# Designing a nanobody against 4-vinyl reductase 4VR

The target is the bacterial 4-vinyl reductase 4VR, or possibly one domain of it: MTSVEAFRGLHYPNKIGRLCFLSLEEVMGQNGVKALLRLADLHQYLDAYPPNDLKREFPFEAIAAYSVALGTMYGPRGARGLELRAGRVAFSLGLKEFGPLLGMADLALKLMPITMKLKIALNATAQTFDRFSDQASHVEEERGQFVYHITKCSNCISRPEPGPVFYIARGIIEEATAWVSGGRRFAVEQCSCMAQGAPSCSFNIGKEPLE

The starting binder is a 126-residue nanobody: QVQLVESGGGLVQAGGSLRLSCAVSGRTSSINNVGWFRQAPGKEREFVAGINKMVSKTYVADSAKGRFTISRDNAKNSVYLQMDSLKPEDTALYYCAATDLILLGAVRREELYDYWGQGTQVTVSS

Predicted structure:
Amino acid sequence: MTSVEAFRGLHYPNKIGRLCFLSLEEVMGQNGVKALLRLADLHQYLDAYPPNDLKREFPFEAIAAYSVALGTMYGPRGARGLELRAGRVAFSLGLKEFGPLLGMADLALKLMPITMKLKIALNATAQTFDRFSDQASHVEEERGQFVYHITKCSNCISRPEPGPVFYIARGIIEEATAWVSGGRRFAVEQCSCMAQGAPSCSFNIGKEPLE
Amino acid sequence: QVQLVESGGGLVQAGGSLRLSCAVSGRTSSINNVGWFRQAPGKEREFVAGINKMVSKTYVADSAKGRFTISRDNAKNSVYLQMDSLKPEDTALYYCAATDLILLGAVRREELYDYWGQGTQVTVSS
């Protein structure tokens, strides 16, 4: 069991940090992000978001800091909604930035059964973070569900409240499954959190569309 | 952490056949795409055939369709390229490559492959 404090000093590439702030900007506006950055004590980003490159300089602590600040600004339900929406936007923006290299328009993917589409999309999403960042992520398949694991988790660093609260990641997962299925919804629920002592931050994804 | 060793190259007359093997060792459980690429003298390296483990899907370049078949033996952690009806234009150094990426578009994209073999020469005489 790894203490979440061991994740201090780990990073995302600047490009992912940039996408996070652009996604927040889409859902709360530029002035909202500036207020968020001030509250989160992330003043280094007030005049410029992280540069658009792959240098691993965007600290894990920044994710936790702005997530906590969102809770302060909007309360827990408001922050959850904003983070879920920002996660969905972040997936869409990430698809533009990484999609051509990853061949996301492959016709063979479009012809596959829905369970296989989910498996591919979830593993591709986990692999993008695992390959291009210090976030360790992988997917397991179970009988009724997939389980998306984050084993080096940014959101759990120095959290004031316990519990599964990584809503940006949940939003990313939700949009990945919606994108690959042509808009179908699937049950997505965070089932464990490293801030509570679990070995991973894990999300269950149902194999059956909700409607 | 992953090694690829090609074998089966050689000299063959036009119309003949060869079977290339790619033995994959090391952390093989993480490998999903295995591809064959080739480079003829004076030309850029090009995709020949590939296989995606997760969806058990194979891909063959247009120039090789109907003549080349890629297959996999999970028990031996090996990938094979059966090359039939060989032409002088097939003369090239053939490389096996692997990546853990599961994306189907990645199969054809050499820049997305992390592990490469040393290559095996195929020479097709007229």

The target site combines helical residues, including L101, L102, I120, N123, Q127, R131 and F132, with loop residues such as G103, M104 and K110. Numbering runs sequentially along each chain, with no antibody scheme. All structures and binding effects here are computed, and none is measured. The starting nanobody, our first working design, has no reliably predicted position on the target.

1. What do L104→M, G105→Y and D114→N do in the nanobody's CDR3 loop? The result is a predicted loss. They add an aromatic ring and remove a negative charge, but neither version docks convincingly, so contacts cannot explain the difference.

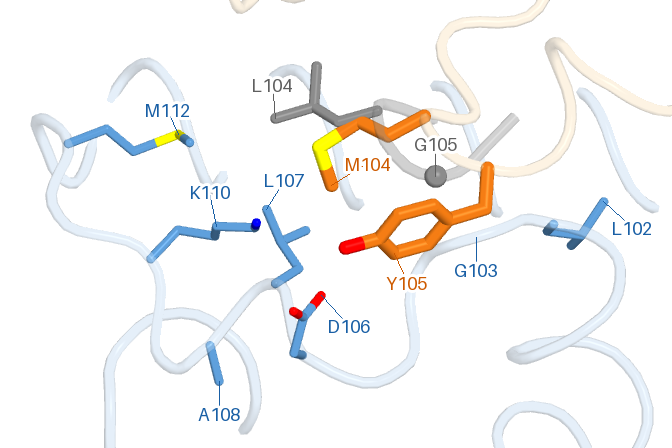
L104→M and G105→Y near target L102, G103 and D106, with old side chains in gray, new ones in orange and target residues in blue. Here and below, any dashes link polar atoms that lie close in one sampled model; some don't hold up in repeat predictions, and the text doesn't count them.

2. How do D100→S, L103→Q and L104→E fare in the same loop? Predicted binding is weaker. Two greasy leucines become polar, and the nanobody still finds no definite placement, leaving the cause open.

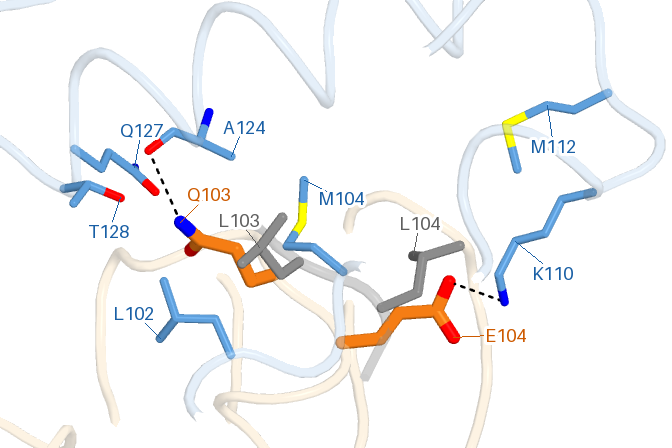
L103→Q and L104→E with target L102, M104 and Q127.

3. What about D100→K and I102→M, also in CDR3? This candidate is favored by the calculation and becomes the working design. A credible pose appears, in which binder M102 rests against target N123 and hydrogen-bonds through backbone to target Q127. Binder K100 only grazes that glutamine. Methionine's flexibility may help the loop settle, though the charge reversal could matter too.

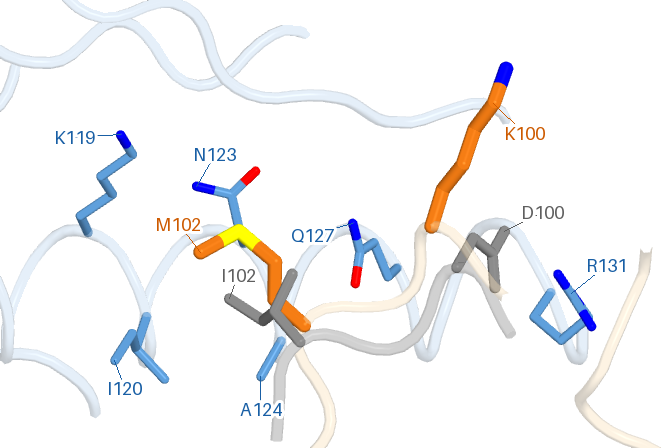
I102→M and D100→K with target N123, Q127 and R131.

4. What follows from K100→E, L101→W and L104→F in CDR3? Predicted binding is much weaker, and the pose dissolves. Binder L101 had lain against target Q127 and R131, while binder L104 met target G103 and D106 and made a backbone hydrogen bond with target L102. The rings may crowd these spots, but the restored negative charge at binder position 100 is another suspect.

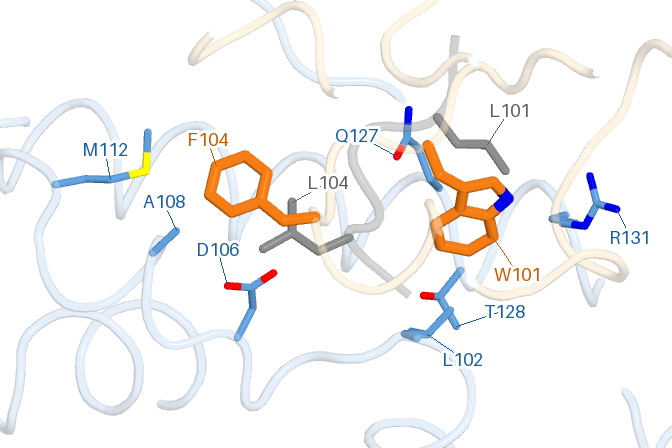
L104→F and L101→W with target L102, D106, Q127 and R131.

5. Where do the CDR3 mutations L101→N, L103→Q and E111→V lead? They bring a large predicted loss, with no dependable pose. Binder L103 had nestled against target L102 and A124, whereas binder E111 only brushed target R131. Replacing the leucines with amides plausibly costs hydrophobic packing.

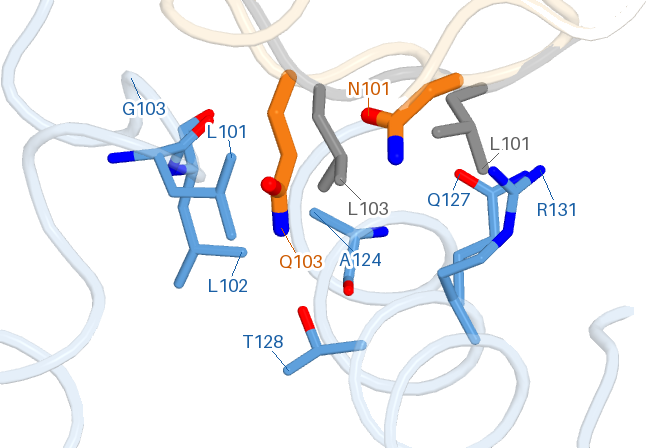
L103→Q and L101→N, overlaid on the earlier design's pose, with target L102, A124, Q127 and R131.

6. How does M54→W in CDR2 combine with G105→Y and R109→L in CDR3? The set is strongly disfavored by the calculation, and the docking becomes uncertain. Binder M54 had touched target M116. Binder G105 had a backbone hydrogen bond with target L101, which binder R109 also leaned on. Backbones that close may leave little room for a tyrosine.

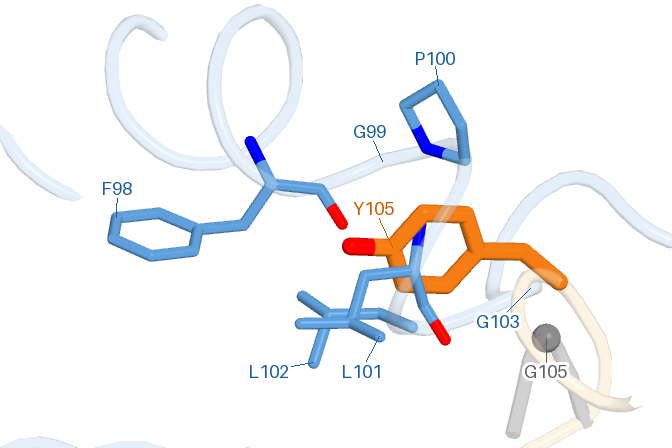
G105→Y, overlaid on the earlier design's pose, with target P100, L101 and L102.

7. What happens with just L104→W and G105→Y? This candidate is far inferior by the score and has no settled pose. The original pair made backbone hydrogen bonds with target L102 and L101, respectively. Two large rings could disrupt that strand-like pairing.

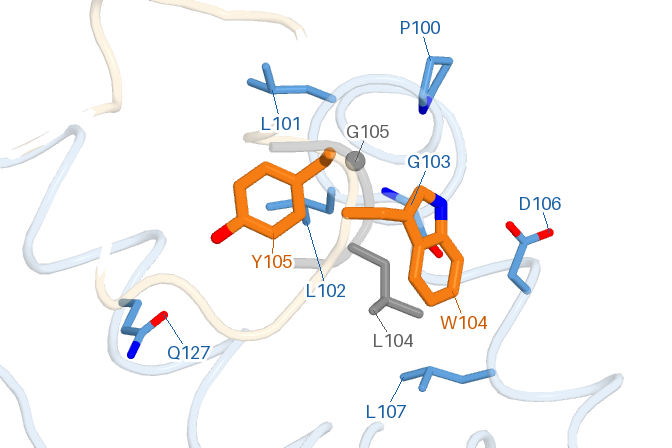
L104→W and G105→Y with target L101, L102, G103 and D106.

8. And G105→F together with R109→M? The pair is computed to be highly unfavorable. Both original residues met target L101, and the nanobody can no longer be placed with confidence. Every ring tried at binder position 105 accompanies a loss, which suggests tight space, although none is tested alone.

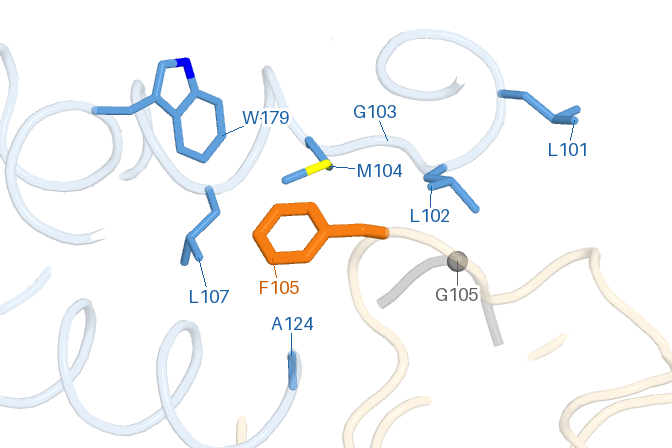
G105→F with target L101, L102 and G103.

9. What comes of V55→F in CDR2 with L104→G in CDR3? Predicted binding is far weaker, again without a clear pose. Binder V55 had sat against target A108 and M112, where phenylalanine may fit poorly. Glycine removes the side chain that met target G103 and D106, and may also loosen the loop.

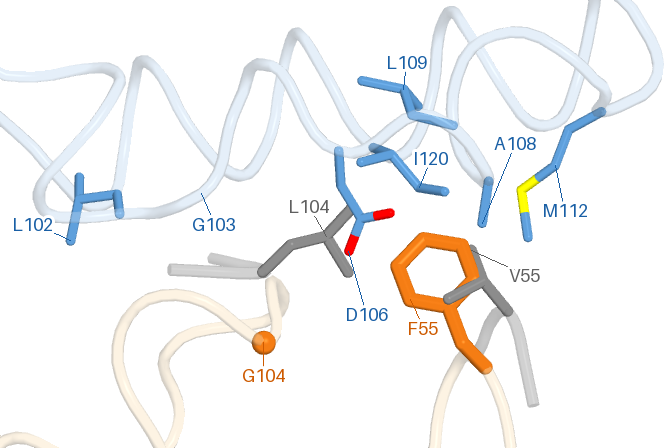
V55→F and L104→G with target G103, D106, A108 and M112.

10. How do N52→H and V55→M in CDR2 work with L103→F in CDR3? They give a predicted gain, and all three are carried forward. Binder F103 keeps the leucine's contacts with target L102 and A124 and also reaches target Q127 and F132, suggesting that it fills a largely hydrophobic patch better. Binder M55 lies on target L107 and I120 instead of A108 and M112. Binder position 52 makes no lasting contact before or after.

Elsewhere, binder K100 gains a backbone hydrogen bond to target Q127, and binder G105 switches its backbone partner from target L101 to L102. Binder K57 loses a salt bridge with target D106 and ends up near the similarly charged target K110.

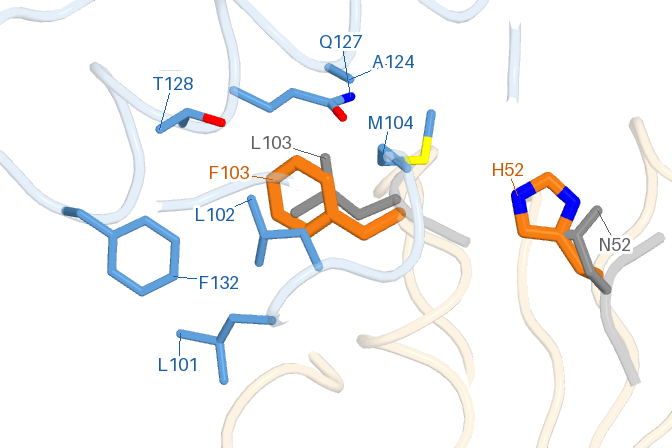
L103→F and N52→H with target L102, A124, Q127 and F132.

11. What is the effect of L101→A and R109→Q in CDR3? The calculation strongly disfavors them, though a pose remains. Alanine scarcely reaches target Q127 and R131, where leucine had packed, while binder position 109 only skims target L101 either way. Binder M102 also loses its packing on target I120, as does binder L112 on target R131. The missing leucine seems the likelier cause, since it may brace the surrounding loop.

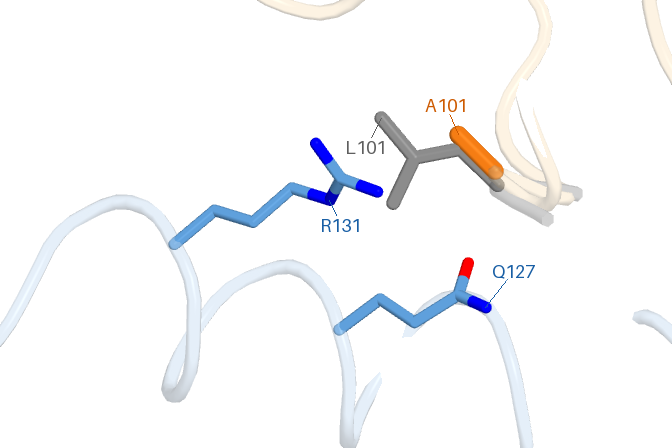
L101→A with target Q127 and R131.

12. What do L104→P and G105→S do to CDR3? This candidate is superior by the score and becomes the working design. Proline gives up the leucine's backbone hydrogen bond with target L102, but keeps contact with target G103 and adds target M104. Serine retains glycine's backbone bond with target L102, and its side chain hydrogen-bonds to the backbone of target L101 and L102. Binder F103 now also meets target M104, and binder M102 reaches target K119. Proline may stiffen the loop while the small hydroxyl anchors it, but their contributions cannot be separated.

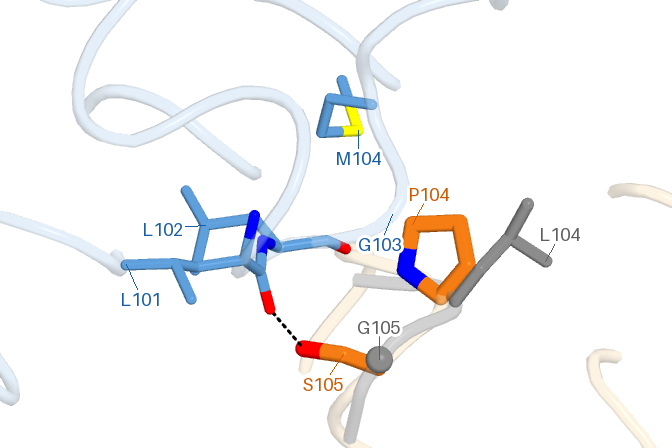
G105→S and L104→P with target L101, L102, G103 and M104.

13. How does M55→F in CDR2 fare alongside F103→I and D114→Y in CDR3? The outcome is a large predicted loss, with no trustworthy pose. In the working design, binder M55 rests on target K110, binder F103 lies among target L102, M104 and F132, and binder D114 forms a salt bridge with target R131. Isoleucine probably fills less of that patch, and tyrosine lacks the charge for a salt bridge.

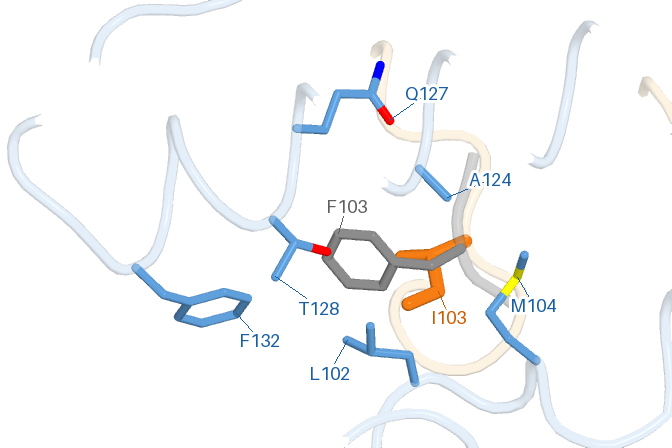
F103→I, overlaid on the earlier design's pose, with target L102, M104 and F132.

14. What about M55→V in CDR2 and M102→V in CDR3? The pair is computed to be unfavorable. Binder V102 keeps the contact with target N123 and the backbone bond to Q127, but trades target K119 and I120 for A124. Binder V55 meets target L107 and M112 instead of K110, and binder F103 loses target M104 and F132. Binder K57 regains its salt bridge with target D106, which apparently does not make up for the lost packing.

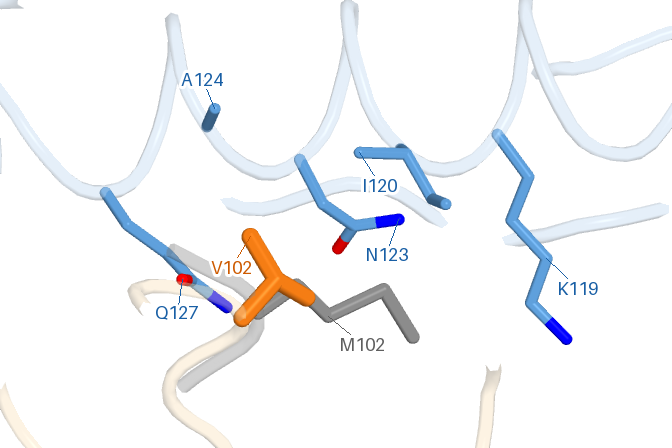
M102→V with target K119, I120, N123, A124 and Q127.

15. What results from K57→V in CDR2 and L101→M in CDR3? Predicted binding is weaker. Binder V57 removes the like-charge pairing with target K110 and touches target A108, while binder M101 still lies against target Q127 and R131. Binder M55 shifts from target K110 to A108, L109 and M112. The cost may lie elsewhere, as binder M102 loses target K119 and binder F103 loses target F132.

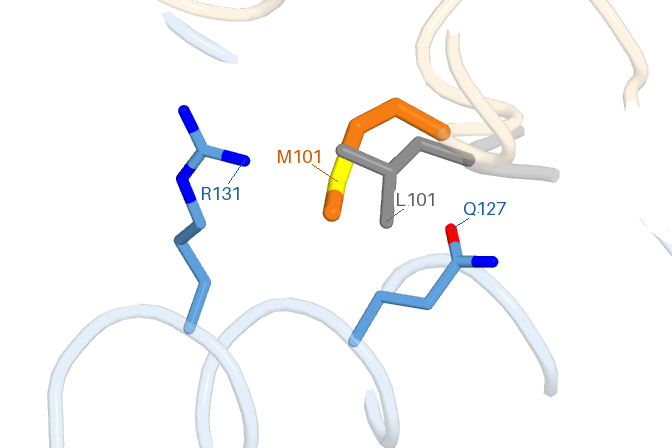
L101→M with target Q127 and R131.

The best design overall is candidate 12, carrying N52→H, V55→M, D100→K, I102→M, L103→F, L104→P and G105→S. It is far superior to the start by the score, and its predicted interface is moderately confident.

Its sequence is: QVQLVESGGGLVQAGGSLRLSCAVSGRTSSINNVGWFRQAPGKEREFVAGIHKMMSKTYVADSAKGRFTISRDNAKNSVYLQMDSLKPEDTALYYCAATKLMFPSAVRREELYDYWGQGTQVTVSS

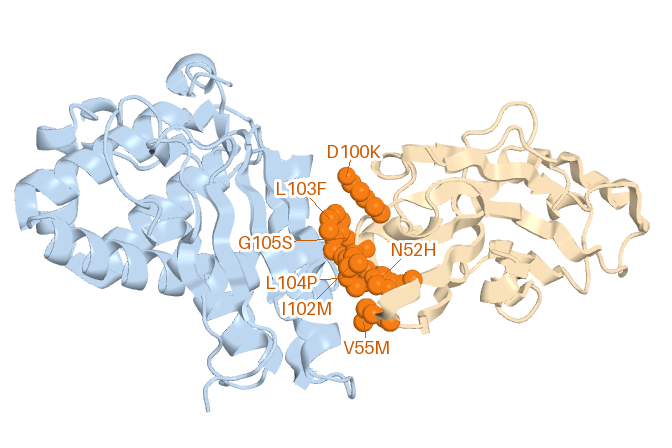
The final complex, with the target in pale blue, the binder in pale orange and side chains that differ from the start as orange spheres.

So what does this target want? Mutations always came in groups, so single-position preferences are inferences, but the predictions favor an interface carried mainly by CDR3. Binder K100 hydrogen-bonds through backbone to target Q127, and leucine at binder position 101 covers target Q127 and R131. A long, flexible methionine at 102 spans target K119, I120 and N123, while an aromatic ring at 103 meets target L102, M104 and F132. Proline at 104 and a small hydrogen-bonding serine at 105 suit the target stretch from L101 to M104. Binder L112 rests on target F132, and an acidic residue at 114 pairs with target R131. In CDR2, methionines at 54 and 55 add packing against target K119, I120 and K110.

The predictions argue against large rings at binder positions 55, 104 and 105, against shrinking the side chains at 101 to 103 or making 101 and 103 polar, and against removing the charge at 114.